Interviewer: Our subject is a mostly loop-built patch on the auto-transporter adhesin head GIN domain-containing protein from a Bacteroidota bacterium, and the 79-residue minibinder that covers it.

The target sequence is: MIFYKPFRITLAILAGLLFLTSCEPEGENVNFTAEEMVGTYNCAEKSQVYSSSNYEVIVSKSAASSSQITVENFYQLGISASVKVNINGSDLIIPKQVVNNITISGDGVIISKSRMNLNYTADDGGGVVDVVSGGLSK

The binder starts as: NNLEQEERVVRMQMKMSMARADYRRQQAQGQQQGEQFDFEQEEPTEEQIEEFFQSMTPAEQERFLELLERLLELQRQRQ

Co-folded model of the target and the binder:
Amino acid sequence: MIFYKPFRITLAILAGLLFLTSCEPEGENVNFTAEEMVGTYNCAEKSQVYSSSNYEVIVSKSAASSSQITVENFYQLGISASVKVNINGSDLIIPKQVVNNITISGDGVIISKSRMNLNYTADDGGGVVDVVSGGLSK
Amino acid sequence: NNLEQEERVVRMQMKMSMARADYRRQQAQGQQQGEQFDFEQEEPTEEQIEEFFQSMTPAEQERFLELLERLLELQRQRQ
Repeated sequence: MIFYKPFRITLAILAGLLFLTSCEPEGENVNFTAEEMVGTYNCAEKSQVYSSSNYEVIVSKSAASSSQITVENFYQLGISASVKVNINGSDLIIPKQVVNNITISGDGVIISKSRMNLNYTADDGGGVVDVVSGGLSK
Repeated sequence: NNLEQEERVVRMQMKMSMARADYRRQQAQGQQQGEQFDFEQEEPTEEQIEEFFQSMTPAEQERFLELLERLLELQRQRQ
């Protein structure tokens, strides 16, 4: 039986609205890509253990994903020491990982294409876990 | 020069090791009792380094000696 009321039109509009809702673009929270964040940054950090420090890190795109960056010289562990950081919108996740016998984990936020903040722990297994907060700017 | 940068990193890692040992000591004594060594303003003397080393765990001591051996090799490579 064909329904002449706008029931079928209403269903089509509702189905279309479901697709539009799933395709809603960003408004204010920009989704950052790894490529956008690439560069050489100054890292200014505060550590519970060694107080404050300023040093250079190199941020590159991970070959594995357009939403993952690699930070070289992380925690001043040297140019060959790199930490993987996942980008989720403007949020950063530092998965628990071991670099130069230091266990690193934490999170952060991307402020702009040239600035991000990190908060992480660095555990060398000796009974002291360093707690670090830092800003990267290029 | 990669050797100079590598030496700076090794020296920084040795400072971090000593800073952790000092931090542990300060926590055990309570923060009002001890003056924390300021690794940003001063270089520790050989006697102070030995004191820090003796307060490290065996695992920390092993890592510190590995760093020292690497430092000495880097210095030799630079002559």

What does that surface offer?

Designer: Nonpolar and aromatic side chains such as Val49, Tyr50, Tyr75 and Val128, exposed backbone, and the acidic Asp124. The binder lays helix 1 across them, with helix 3 near Asp124. All structures and binding effects here are computed predictions, not measurements.

Interviewer: What happens with Q36K and F37I, in the binder's loop?

Designer: The variant outperforms the start in silico. Gln36 only grazed the target's Val49, whereas Lys36 hydrogen-bonds to the Ser47 backbone and lies along Gln48, Val49 and Tyr50. Phe37 had no lasting contact, and Ile37 brushes Tyr50 and Ser51. The loop seems to gain a foothold, though the credit cannot be divided. This becomes the parent sequence.

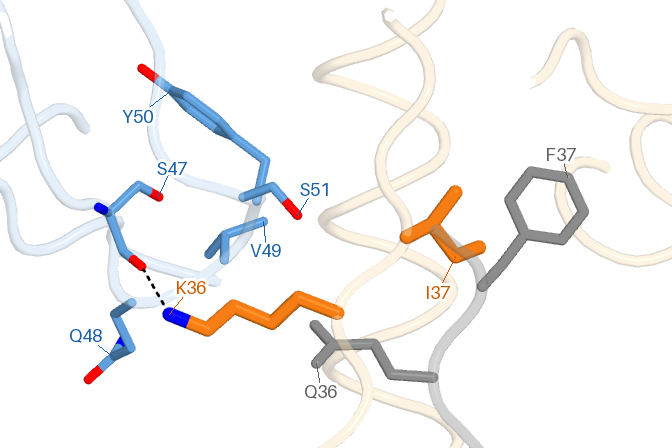
Q36K and F37I beside target residues Ser47 to Ser51, with old side chains gray, new ones orange and the target's residues blue. The close-ups each come from a single predicted structure, whose polar contacts are dashed; the text goes by what most predictions agree on, which may be fewer bonds.

Interviewer: And Y23E with T57N?

Designer: It is far inferior by the score, with no reliable binding pose. Tyr23 in helix 1 rested on the target's Gln48, Val49 and Val128, while the loop's Thr57 skimmed Gly126. A charged glutamate probably suits the valines poorly, but Asn57 may contribute.

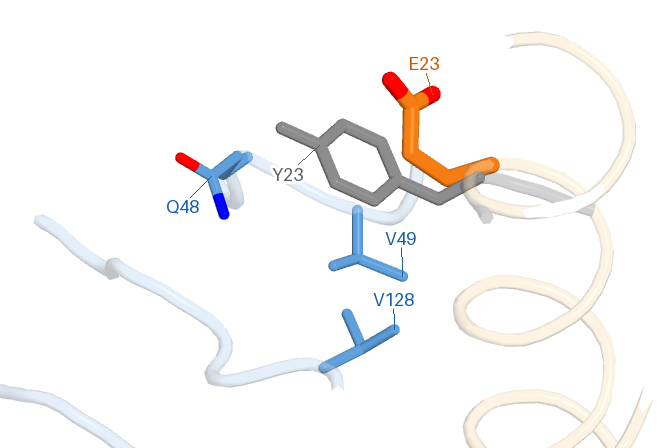
Y23E laid onto the parent's pose, with target Gln48, Val49 and Val128.

Interviewer: What about R20F, in helix 1?

Designer: That is computed to be strongly unfavorable. Arg20 forms a salt bridge with the target's Asp124, hydrogen-bonds to Tyr75 and the backbones of Ala122 and Val128, and lies against Val49. Phenylalanine still fills space there but makes none of those bonds, and the pose shifts. The binder's Arg24 picks up a salt bridge to Asp124, apparently without compensating.

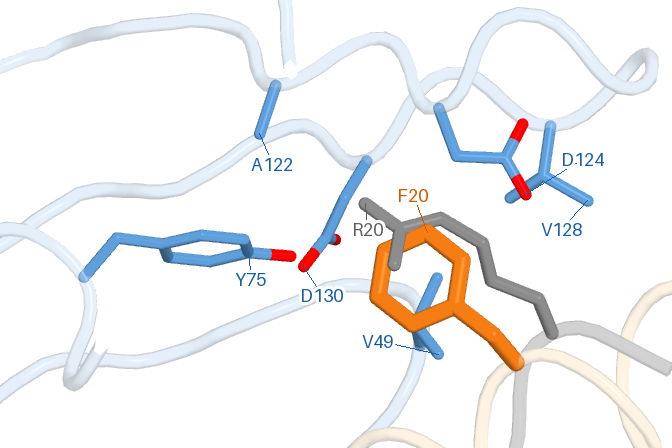
R20F among target Val49, Tyr75, Ala122, Asp124 and Val128.

Interviewer: Suppose R20T is paired with D38A?

Designer: The variant underperforms badly in silico, and its placement is uncertain. Threonine is presumably too short to reach Arg20's partners. The loop also gives up Asp38, which touched the target's Ser51.

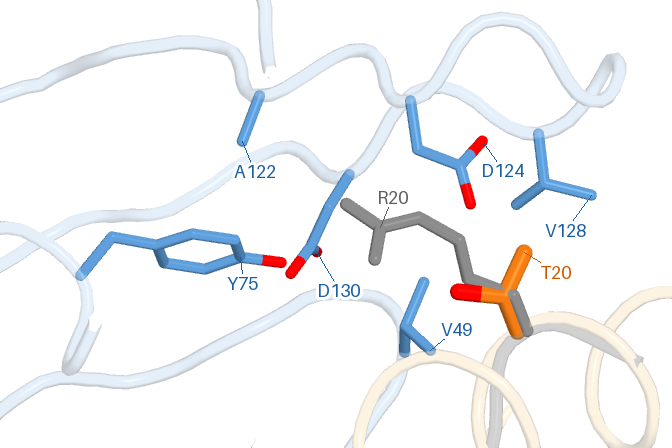
R20T overlaid on the parent's pose near target Tyr75, Asp124 and Val128.

Interviewer: How does E60Q fare, in helix 3?

Designer: By the score, it is much inferior. Glu60 sits against the target's Gly126 and close to the like-charged Asp124, and Gln60 replaces that apparent repulsion with a hydrogen bond. Elsewhere, though, the binder's Lys36 leaves Val49 and Tyr50, and Asp38 leaves Ser51. The local contacts do not explain the drop.

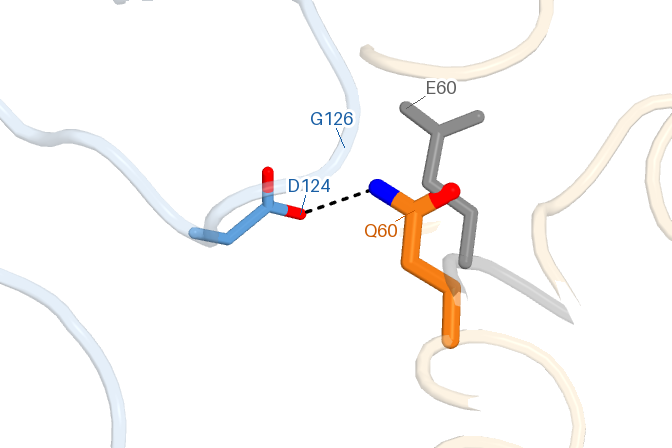
E60Q beside target Asp124 and Gly126.

Interviewer: What of R20K with R63Y?

Designer: The pair is computed to be highly unfavorable, and no dependable pose emerges. Lysine keeps the charge but lacks arginine's flat, branched tip, which can bond to several partners at once. That may matter, although replacing Arg63, lightly touching the target's Asn100, Ile102 and Asp124 from helix 3, could too.

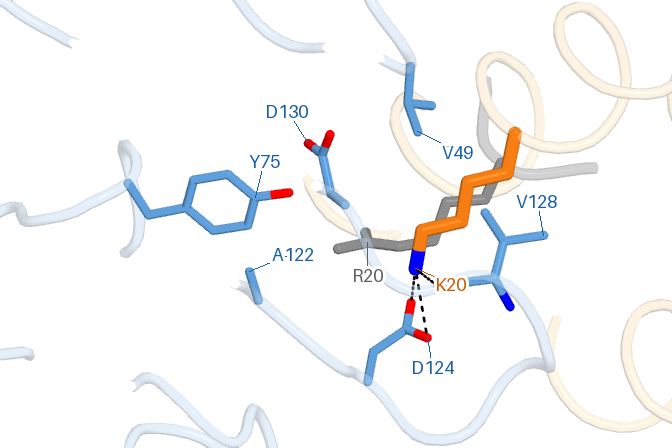
R20K with target Tyr75, Ala122, Asp124 and Val128.

Interviewer: And Y23S with R63V?

Designer: This falls far below the parent sequence by the score, without a trustworthy pose. Serine is probably too small to cover the target's valines as Tyr23 does, but the simultaneous loss of Arg63 blurs the cause.

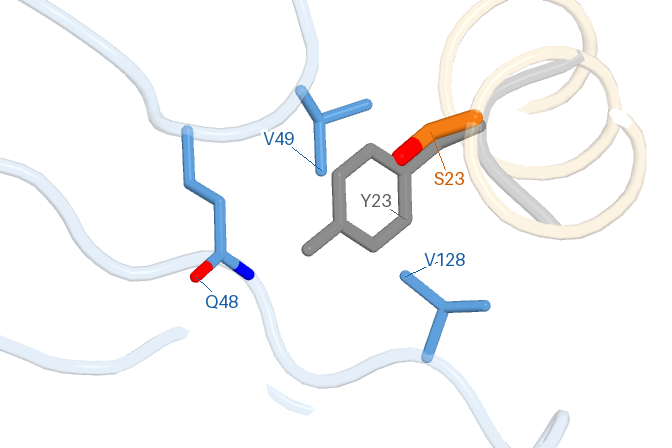
Y23S placed on the parent's pose by target Gln48, Val49 and Val128.

Interviewer: What does K36R do in the loop?

Designer: It underperforms in silico. Arg36 hydrogen-bonds to the target's backbone at Gln48 and Val49, but loses lysine's Ser47 bond and its packing along Gln48 to Tyr50. Fit seems to matter here beyond charge.

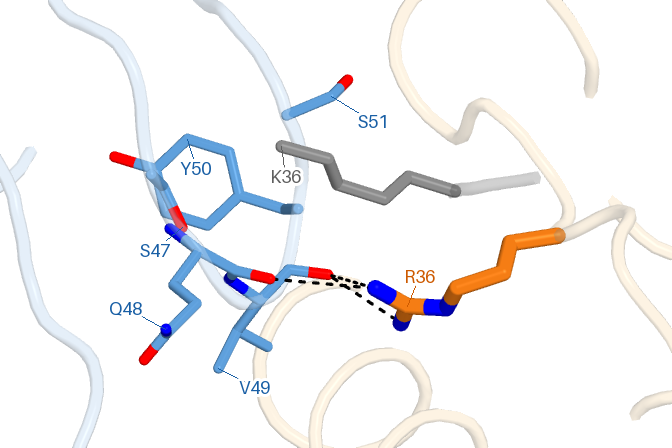
K36R alongside target Ser47 to Ser51.

Interviewer: How about V9A, in helix 1?

Designer: The mutation is computed to be favorable. Val9 pressed on the target's Leu77 and Gly78, which alanine only brushes. The binder's Asn2 now reaches Ile79, and Glu6 reaches Gly78 and Ile79, suggesting that less bulk lets the helix's beginning settle closer. Ala9 joins the parent sequence.

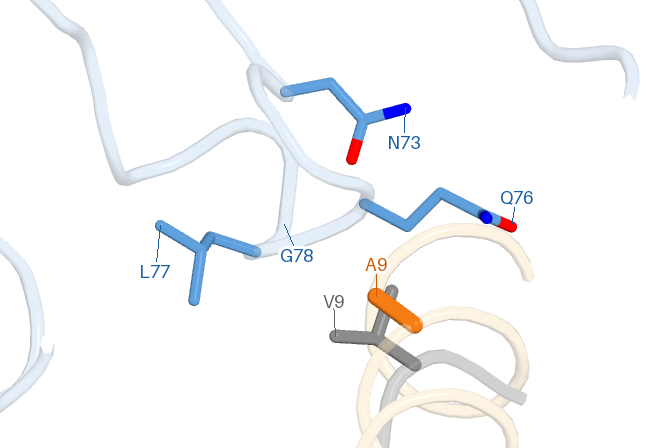
V9A facing target Asn73, Gln76, Leu77 and Gly78.

Interviewer: And M12N together with E60Q?

Designer: That variant is inferior by the score. In helix 1, Asn12 keeps methionine's contact with the target's Gln76 and adds a hydrogen bond, while Gln60 bonds to Asp124. However, the binder's Arg20 loses its packing on Val128, and Glu40 its contact with Ser53. Extra hydrogen bonds need not pay, perhaps because polar groups must shed water to form them.

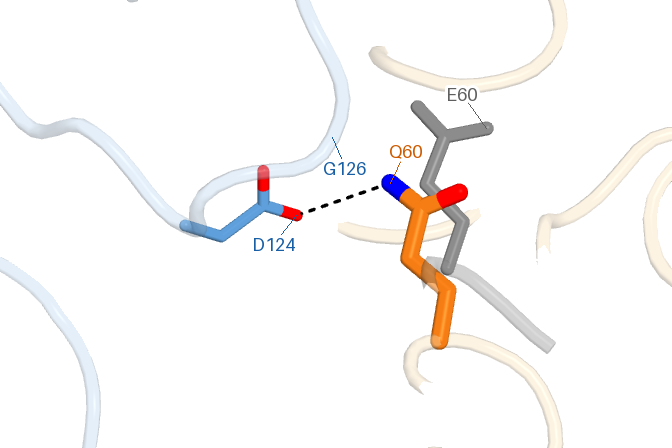
E60Q with target Asp124 and Gly126.

Interviewer: What comes of N2D with T57Y?

Designer: In silico, it underperforms by a wide margin. Asp2 still touches the target's Ile79, and Tyr57 skims Gly126 as threonine did. But the binder's Glu6 loses its hold on Gly78, Ile79 and Ser80. A new negative charge one helical turn away might disturb it, though neither mutation is isolated.

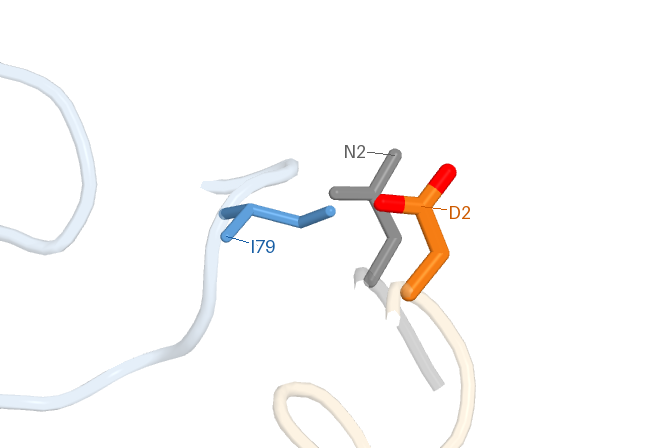
N2D next to target Ile79.

Interviewer: And R20A with E40N?

Designer: The result is much inferior by the score, with no convincing pose. Alanine cannot supply Arg20's salt bridge or side-chain hydrogen bonds, a likely cause. The loop's Glu40, which lay against the target's Ser53, is replaced as well.

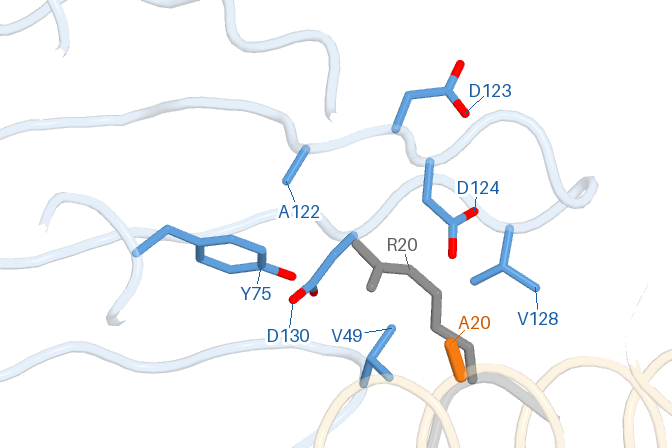
R20A near target Tyr75, Ala122, Asp124 and Val128.

Interviewer: What about M16I and F39I?

Designer: Together they are superior by the score. Met16 in helix 1 touched the target's Tyr50, Tyr75 and Gln76, and Ile16 keeps only Tyr50 here. In the loop, Ile39 also meets Tyr50, whereas Phe39 had no stable contact. Ile37 gains a backbone-to-backbone hydrogen bond with Ser51, and Glu40 bonds to the Asn54 backbone. A better-seated loop may explain the gain, and the parent sequence takes both mutations.

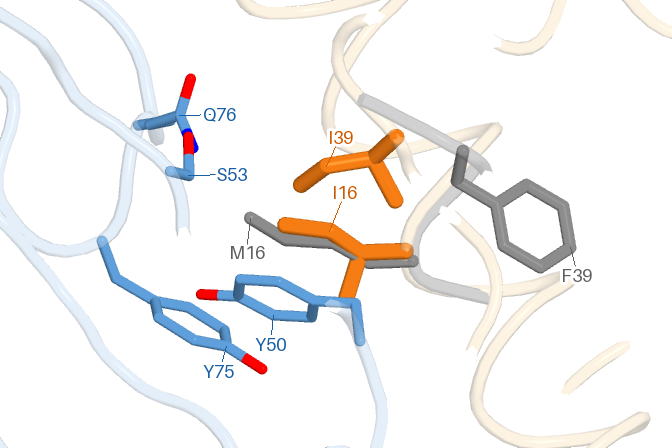
M16I and F39I around target Tyr50, Ser53, Tyr75 and Gln76.

Interviewer: How do E6I and M12R compare, both in helix 1?

Designer: They are computed to be very unfavorable. Glu6 hydrogen-bonded to the target's Ser80 and the Ile79 and Ser80 backbones, while Ile6 holds no contact. Arg12 adds bonds to Ser53 and Gln76, but the binder's Asn2 leaves Ile79 and Gln13 loses its bonds to the Tyr75 and Gln76 backbones. This end of the helix appears to loosen.

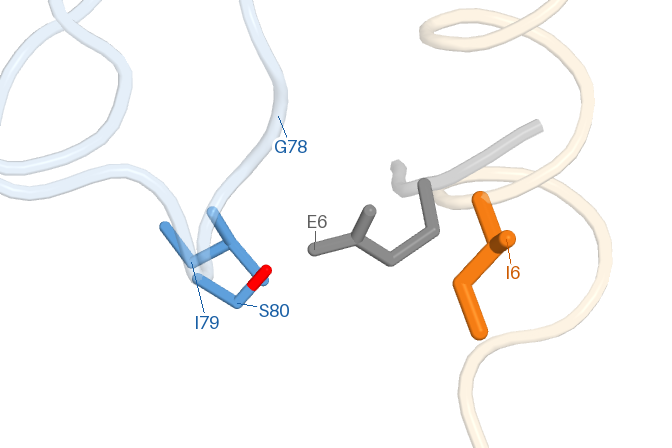
E6I opposite target Gly78, Ile79 and Ser80.

Interviewer: And Q13Y with R20L?

Designer: The variant underperforms heavily in silico and has no well-defined pose. Tyrosine replaces the amide that bonded to the target's Tyr75 and Gln76 backbones, and leucine offers no polar tip for Asp124. Either loss could be responsible.

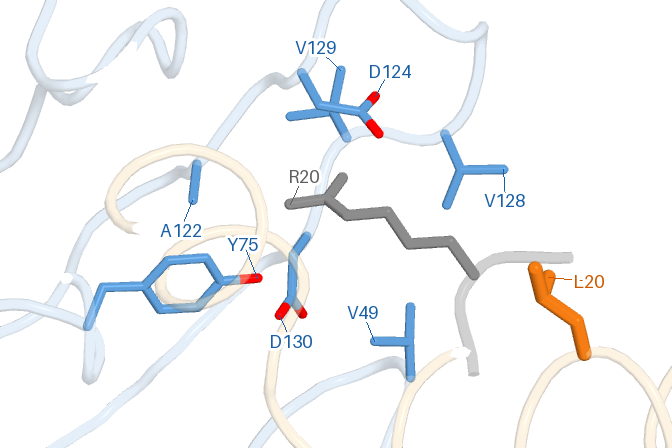
R20L superimposed on the parent's pose near target Tyr75, Asp124 and Val128.

Interviewer: What happens with M12I and L68Q?

Designer: That outperforms the parent sequence in silico, and both mutations are kept. Ile12 rests on the target's Gln76 as methionine did, and position 68 in helix 3 makes no sustained contact with either side chain. The contacts leave the gain unexplained.

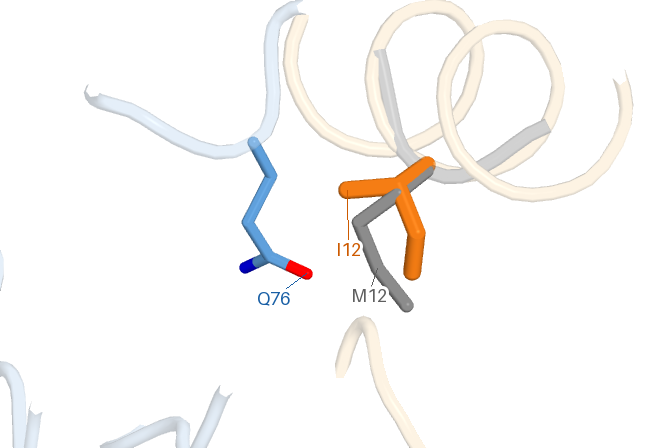
M12I against target Gln76.

Interviewer: Which design is best overall?

Designer: That one, carrying V9A, M12I, M16I, Q36K, F37I, F39I and L68Q. It is far superior to the start by the score, with a confidently predicted interface.

Its sequence is: NNLEQEERAVRIQMKISMARADYRRQQAQGQQQGEKIDIEQEEPTEEQIEEFFQSMTPAEQERFLELQERLLELQRQRQ

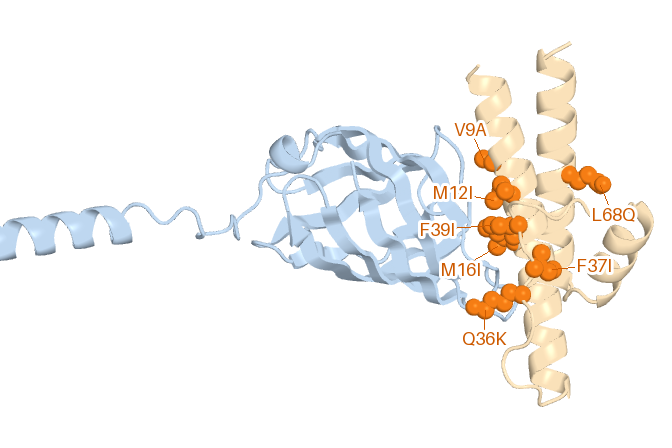
The final complex, with the target pale blue, the binder pale orange and side chains that differ from the start as orange spheres.

Interviewer: So what does this target want from a binder?

Designer: The predictions favor arginine at binder position 20, bonding to the target's Asp124, Tyr75 and nearby backbone. Every variant replacing it scores far worse, though only phenylalanine is tested alone. Along helix 1, they favor a small residue at 9 and, on evidence from paired mutations, an aromatic at 23 over the target's valines, isoleucines at 12 and 16, and Glu6 and Gln13 bonding to exposed backbone. In the binder's loop, they favor lysine over arginine at 36, with isoleucines at 37 and 39 near the target's Tyr50 and Ser51. They argue against neutralizing Glu60 merely because it sits near Asp124, and against gaining a hydrogen bond at the expense of established packing.